Fitting a minibinder to a Fusarium protein related to the alpha/beta hydrolases

An arginine stands on a loop just ahead of one of the target's strands, where it meets both a helix and a strand of the starting binder. The target is a Fusarium protein related to the alpha/beta hydrolases, possibly a single domain of it, and the binder is a minibinder of 93 residues. All structures and outcomes here come from computation, not measurement.

Target sequence: MPFIKVQNKTLFYAQVDAETASKDDPVLVFIHGLGSSHSFYIPAMNQLATAGYSSIALDVYGSGLSALSEAVEDPTFDTIASDVKALLEGLSIRLENAVAVGHSMGGIIVPKLALKCNLRGSVLIGPVLPKPAMAEIFNTRIETVKKGKSI

Starting binder: MKKKEKLLDVTMEVIKNKNGKISFVVTIEVSEDEDGNVSIKIRDEDGEKEFSLKSLDFSDSSDWSSIFAKLVQLALKFINSDSGPADIIIELQ

The predicted pose of the binder on its target:
């Protein structure tokens, strides 16, 4: 089973590849919510692969097969977002080609990830945060990218 | 006179970075007529557009995984239809 070490953590991830995907096709990254695991997404990931979309689903630190370690502090939503970024980088997935997908409580992690990197896009389905709060977070990401541009 | 049955009533918020502007929000109504034709009405601040989607069959949505996968595919159509980042918020009713 695939595991990757990032941020002094060993994280489990499942990967389902589409047979016809090209390098320019987005890679989907599924982020589960509280009390869940990568397994929630597996059936959807399989269907998306037949539609031509490759995807990854991780167990966030402290969930599923990504066991807690006494040497590492307990997870927060912010550290989980940092872990996802590091996982994608460790798998050599270009962040600008990644589309992060979250459902319910997983919808909290996705905006935080989008604040840390320039994703291709985000998909939030039934997120727990109110719609105006989500829009404010994504608007802040856009403004931060503009200000960080160097000449 | 054909009868339409509403399959889903969702609000999809598309936040796209276009020429430095903040992305716009759209609302989406998905319905199916008696013949199994699916229509998607998309409304934003500029008006309403209607699409027919034969490849998305929400009538088989007794399985939540299938609904979830179809919603993701719909969102990806918006992400893939434009250059630059896009963020999609799907609210279910």
């Amino acid at each position: 089973m695939p595991f990757i070490k990032v941020q002094n953590k060993t994280l489990f991830y499942a990967q389902v590849d589409a047979e016809t995907a090209s390098k320019d096709d987005p890679v989907l990254v599924f982020i589960h919510g509280l009390g869940s695991s990568h397994s929630f997404y597996i059936p959807a990931m399989n269907q998306l692969a037949t539609a031509g979309y490759s995807s990854i689903a991780l167990d966030v630190y402290g969930s599923g097969l990504s066991a807690l370690s006494e040497a590492v502090e307990d997870p927060t939503f912010d550290t989980i977002a940092s872990d996802v970024k590091a996982l994608l980088e460790g798998l050599s997935i270009r962040l600008e080609n990644a589309v992060a997908v979250g459902h319910s409580m997983g919808g909290i992690i996705v905006p935080k990830l989008a604040l840390k990197c320039n994703l291709r896009g985000s998909v939030l389905i039934g997120p727990v945060l109110p719609k105006p709060a989500m829009a404010e977070i994504f608007n802040t990401r856009i403004e931060t990218v503009k200000k960080g541009k160097s000449i | 006179m054909k009868k339409k049955e509403k399959l889903l009533d969702v609000t999809m918020e598309v936040i796209k970075n276009k020429n430095g502007k903040i992305s716009f929000v759209v609302t989406i109504e998905v319905s199916e007529d008696e013949d199994g034709n699916v229509s998607i009405k998309i409304r934003d601040e500029d008006g309403e557009k209607e699409f027919s989607l034969k490849s998305l069959d929400f009538s088989d949505s007794s399985d939540w995984s299938s609904i979830f996968a179809k919603l993701v595919q719909l969102a990806l159509k918006f992400i893939n239809s434009d250059s630059g980042p896009a963020d999609i918020i799907i609210e279910l009713q």

The binder's helix lays Phe68, Val72, Ala75, Leu76 and Ile79 against a largely hydrophobic face of the target. Its fifth strand, through Ala86, Ile88 and Ile90, forms backbone hydrogen bonds with the target from Arg120 to Gly126. Each trial changes the template, meaning the best binder so far, and is judged against it.

Trial 1 changes glutamate 13 to phenylalanine, leucine 76 to phenylalanine, isoleucine 79 to methionine and glutamate 91 to aspartate. The modelled interface deteriorates sharply. In the template, both glutamates meet target Lys131, Glu13 through a salt bridge, while Leu76 and Ile79 share target Val99. The variant cannot be placed reliably, so lost charge pairing and disturbed helix packing remain only possibilities.

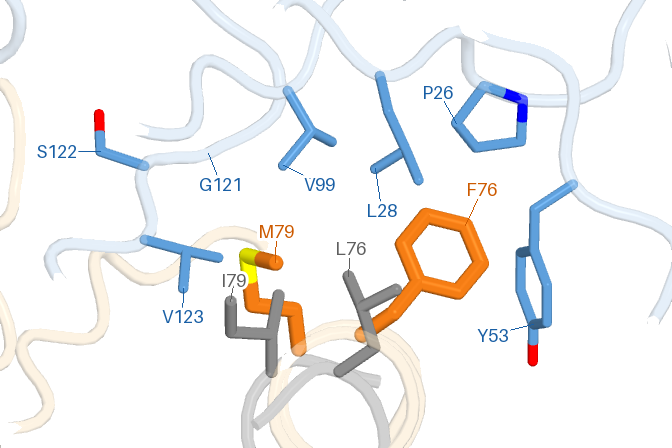
Leucine 76 to phenylalanine and isoleucine 79 to methionine, with old side chains gray, new ones orange, and target residues such as Leu28, Tyr53 and Val99 blue. Here and below, any dashes link polar atoms that lie close in one sampled model; the text counts only contacts that most of the models share.

Trial 2, isoleucine 15 to glutamate with isoleucine 89 to glutamine, is predicted to destabilize the complex. Binder Ile15 originally rests on target Ala135, and Ile89 on target Pro127 and Met134. Polar replacements plausibly suit these nonpolar partners less well, although the new arrangement is too uncertain to inspect.

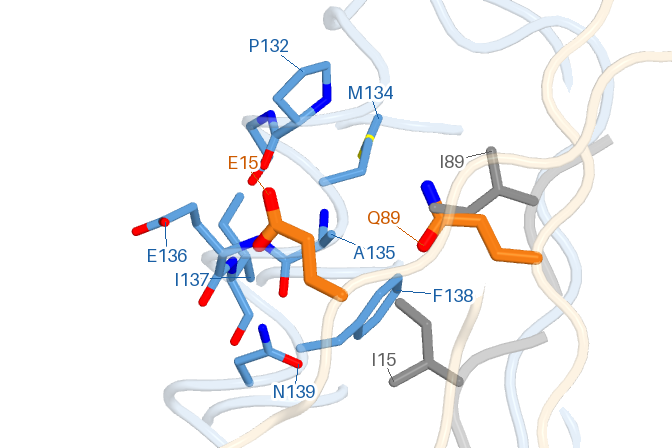
Isoleucine 15 to glutamate and isoleucine 89 to glutamine, overlaid on the template's pose near target Met134, Ala135 and Phe138.

Trial 3 combines serine 65 to tyrosine, alanine 75 to isoleucine, glycine 84 to alanine and aspartate 87 to methionine, and the modelled interface deteriorates. The template's Asp87 hydrogen-bonds to target Ser122 and forms a salt bridge with target Arg141, polar roles that a methionine side chain cannot fill. Larger residues at binder positions 65 and 75 might also crowd target Pro43 and Val123. No dependable structure emerges to separate these explanations.

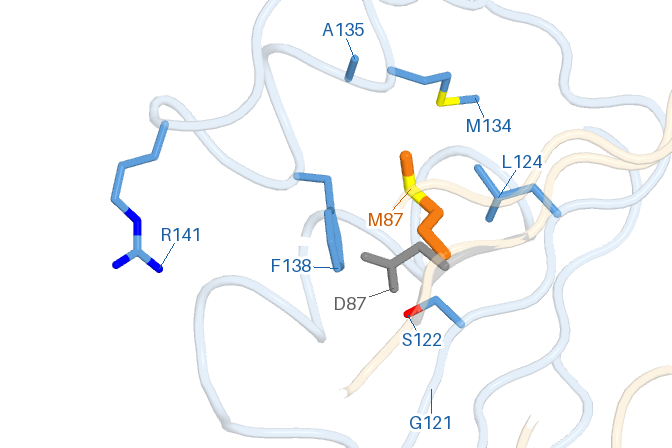
Aspartate 87 to methionine, beside target Ser122, Phe138 and Arg141.

In trial 4, glycine 20 to tryptophan and leucine 76 to phenylalanine are together predicted to destabilize the complex. Binder Trp20 finds no lasting partner. Phe76 keeps the leucine's contacts with target Leu28, Tyr53 and Val99 and adds Pro26, but binder Asn80 loses its hydrogen bond to that tyrosine, and binder Ala69 leaves target Gln47. These losses may outweigh the added packing.

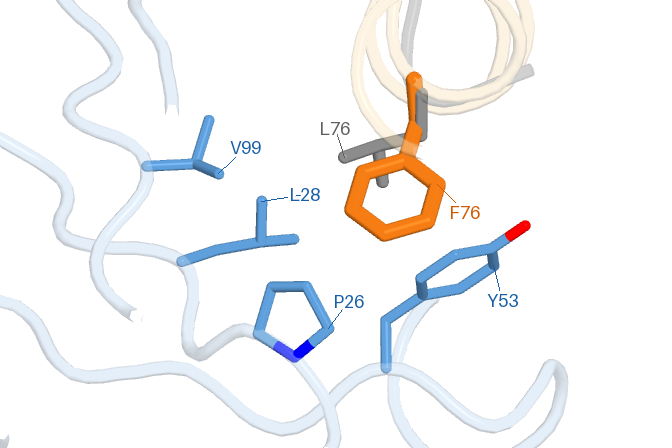
Leucine 76 to phenylalanine, among target Pro26, Leu28, Tyr53 and Val99.

Trial 5 changes lysine 21 to arginine and proline 85 to alanine, leaving the modelled interface about as good as before. Binder Arg21 now grazes the target loop around Arg120, while position 85 gives up its light contact there. The binder shifts and loses hydrogen bonds at the start of the paired strand. The template stays as it is.

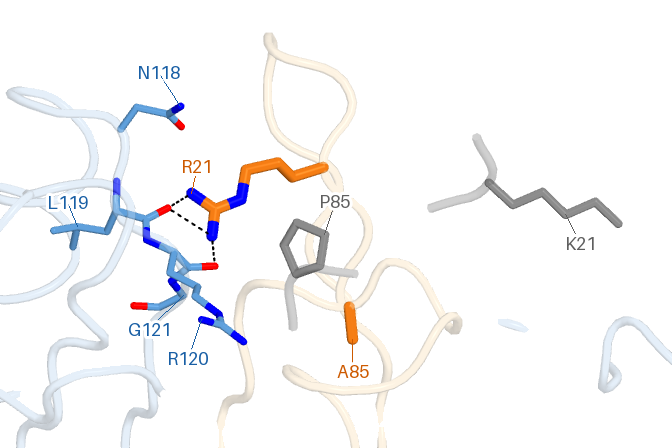
Lysine 21 to arginine and proline 85 to alanine near target Leu119 and Arg120, with the template overlaid on the new pose.

Trial 6 pairs leucine 71 to isoleucine with leucine 76 to phenylalanine. The modelled interface deteriorates. In the template, Leu71 only brushes target Ile125, whereas Leu76 sits against the hydrophobic face. Isoleucine branches close to the backbone and favors helices less than leucine does, but with the variant's position uncertain, neither change can be singled out.

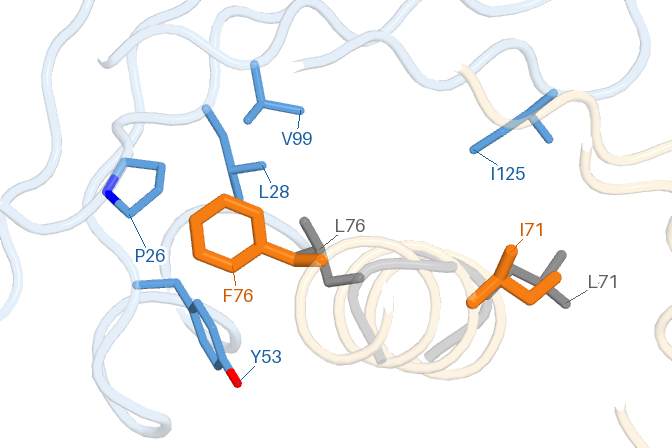
Leucine 71 to isoleucine and leucine 76 to phenylalanine, with target Leu28, Tyr53, Val99 and Ile125.

Trial 7 changes isoleucine 88 to valine and glutamate 91 to threonine. The modelled interface improves. Binder Val88 keeps the backbone hydrogen bonds to target Ser122 and Leu124, and Thr91 drops the glutamate's contact with target Lys131. These contacts do not explain the gain. Both changes enter the template.

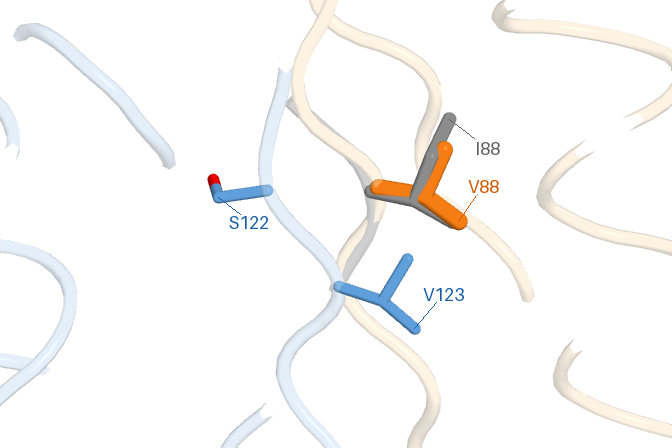
Isoleucine 88 to valine, alongside target Ser122 and Val123.

Trial 8, proline 85 to glutamate with isoleucine 89 to valine, is predicted to destabilize the complex. Binder Glu85 gains a salt bridge to target Arg141, while position 89 trades target Phe138 for Leu124 and Pro127. The new charge pair may not repay the loss of proline's rigidity or of packing against the aromatic ring.

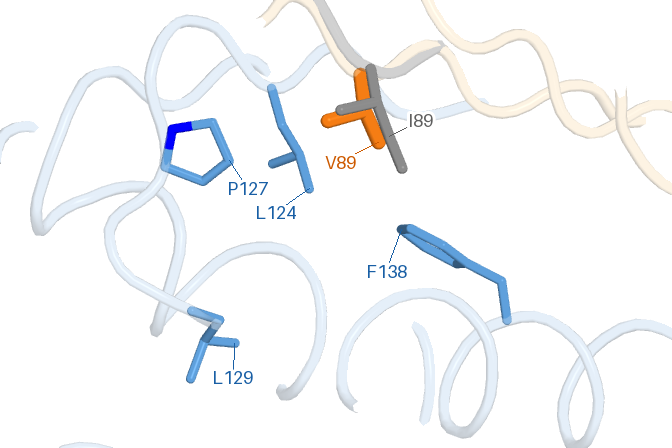
Isoleucine 89 to valine, near target Leu124, Pro127 and Phe138.

In trial 9, valine 10 to alanine and asparagine 80 to leucine are predicted to stabilize the complex. Binder position 10 has no persistent target contact in either form. Leu80 exchanges the asparagine's hydrogen bond to target Tyr53 for packing against target Pro26 and Arg120. The binder also shifts, and its Leu92 meets target Gly126. A longer hydrophobic face on the helix is a plausible cause, though the changes are not tested apart. Both are carried forward.

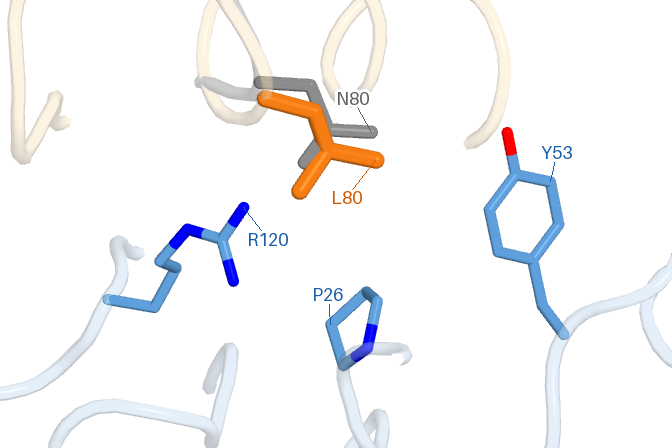
Asparagine 80 to leucine, beside target Pro26, Tyr53 and Arg120.

Trial 10 changes phenylalanine 58 to histidine and glutamine 73 to methionine, with little effect on the complex's predicted stability. Binder Met73 settles against target Leu48 and Tyr53, which the glutamine only skims, but His58 loses the phenylalanine's contact with target Gln47. Gain and loss may cancel, and neither change is kept.

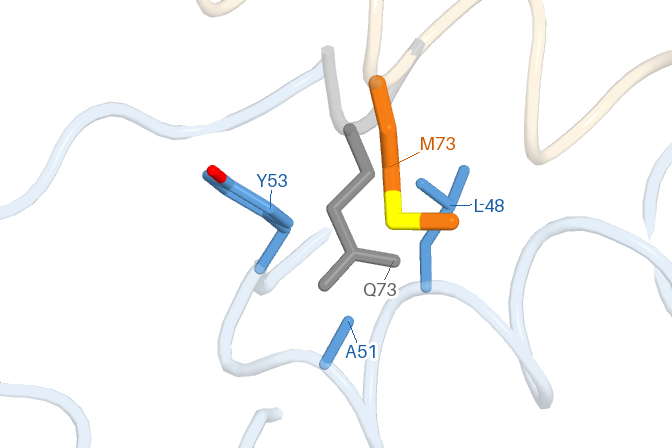
Glutamine 73 to methionine, facing target Leu48, Ala51 and Tyr53.

Trial 11 brings phenylalanine 58 to tryptophan, phenylalanine 68 to leucine, leucine 76 to tyrosine and isoleucine 79 to leucine. The modelled interface deteriorates. Binder Leu68 picks up target Phe40 but no longer reaches Phe30 or His103, suggesting that it fills the pocket less completely than the ring. Binder Trp58 also loses target Gln47, and binder Tyr76 loses target Val99, which Leu79 still touches, so the cost may be shared.

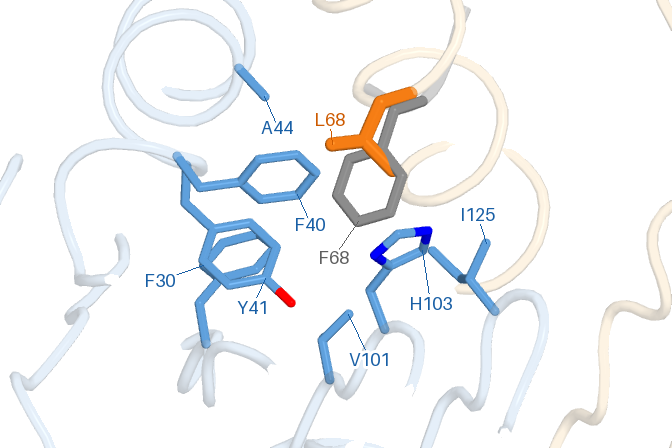
Phenylalanine 68 to leucine, among target Phe30, Phe40, Tyr41, His103 and Ile125.

With alanine 75 to valine and leucine 80 to phenylalanine, trial 12 is predicted to destabilize the complex. Binder Val75 stays on target Val123, and Phe80 extends the leucine's reach to target Tyr53 and Val99. Meanwhile binder Leu76 and Ile79 lose their packing against target Val99 and Arg120, respectively. The added bulk may displace neighbors that already fit.

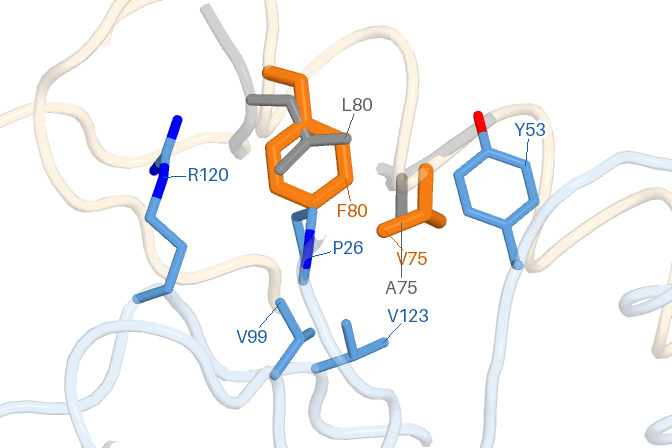
Alanine 75 to valine and leucine 80 to phenylalanine, with target Pro26, Tyr53, Val99, Arg120 and Val123.

Trial 13 combines leucine 76 to phenylalanine with leucine 80 to glutamate, and the modelled interface holds roughly level. Binder Phe76 adds contact with target Pro26, while Glu80 gives up that proline and only grazes target Arg120. The ring may cover surface that the glutamate vacates. The template keeps both leucines.

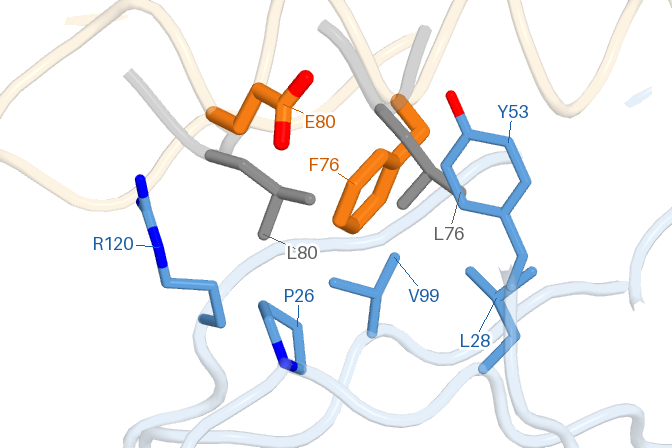
Leucine 76 to phenylalanine and leucine 80 to glutamate, near target Pro26, Tyr53 and Arg120.

Trial 14 changes glycine 20 to phenylalanine, serine 66 to lysine, phenylalanine 68 to tyrosine and isoleucine 90 to tyrosine. The set is predicted to destabilize the complex. Binder Lys66 loses the serine's hydrogen bond to target Gln47. Tyr68 gains target Phe40 but leaves Phe30, Tyr41 and Ala44, perhaps because its hydroxyl suits the pocket poorly. Binder Phe20 and Tyr90 find new packing, yet the whole binder shifts and its Ala86 loses a backbone bond to target Arg120.

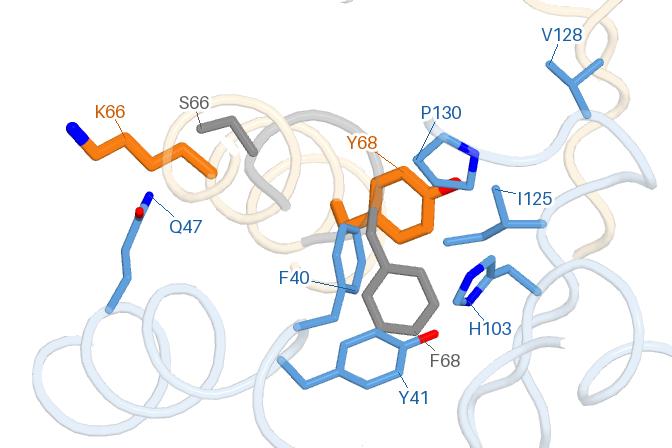
Serine 66 to lysine and phenylalanine 68 to tyrosine near target Phe40, Gln47, His103 and Ile125, with the template overlaid on the new pose.

Trial 15 changes asparagine 17 to tyrosine, glutamate 45 to lysine, glutamine 73 to leucine and alanine 86 to valine. The modelled interface improves. Where the asparagine has no regular partner, binder Tyr17 lies against target Arg141, Ile142 and Val145, and nearby binder Lys18 and Lys21 gain hydrogen bonds to target Lys149 and Asn139. Leu73 turns the glutamine's glancing contacts with target Leu48, Ala51 and Tyr53 into packing. Binder Val86 preserves the strand pairing, and Lys45 makes no lasting contact. The loop and helix packing probably both help, though neither is isolated. All four changes are kept.

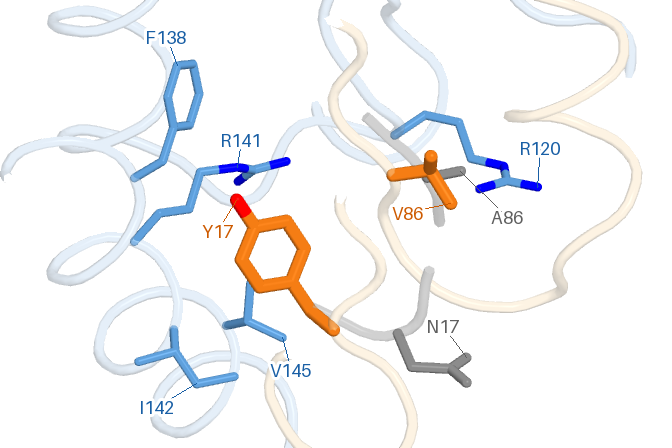
Asparagine 17 to tyrosine and alanine 86 to valine, with target Arg120, Phe138, Arg141, Ile142 and Val145.

The best design carries the changes of trials 7, 9 and 15. Its interface is modelled with confidence and improves greatly on the starting one.

Final binder: MKKKEKLLDATMEVIKYKNGKISFVVTIEVSEDEDGNVSIKIRDKDGEKEFSLKSLDFSDSSDWSSIFAKLVLLALKFILSDSGPVDVIITLQ

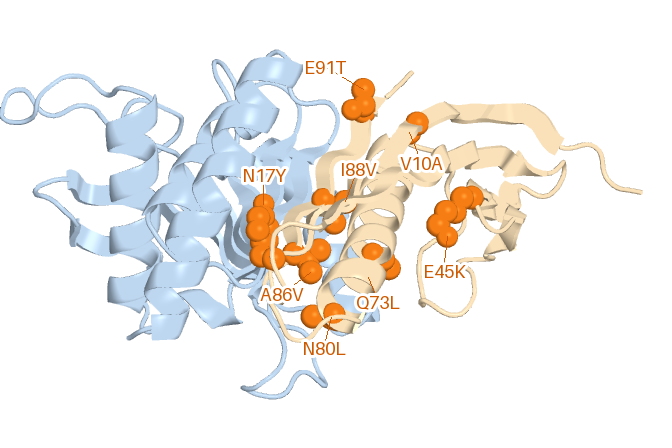
The final complex, with the target pale blue, the binder pale orange, and side chains that differ from the start as orange spheres.

Against this target, the predictions favor a hydrophobic helix beside a paired strand. On the helix, they favor Phe68 in the pocket lined by target Phe30, Tyr41 and His103, a small Ala75, aliphatic side chains at 72, 73, 76, 79 and 80, and Ser66 to hydrogen-bond with target Gln47. On the strand, Val86, Val88 and Ile90 pair through the backbone, Asp87 engages target Ser122 and Arg141, and Ile89 covers target Phe138. An aromatic residue at binder position 17 extends the interface to the target helix bearing Ile142.

The predictions disfavor variants with polar residues at binder positions 15 and 89, leucine or tyrosine at 68, extra bulk at 75, or methionine at 87, and no variant with an aromatic residue at 76 improves on its template. Each caution rests on changes made in combination. Overall, the models favor extending the interface while the packing around binder Phe68 and Leu76 and the strand pairing stay intact.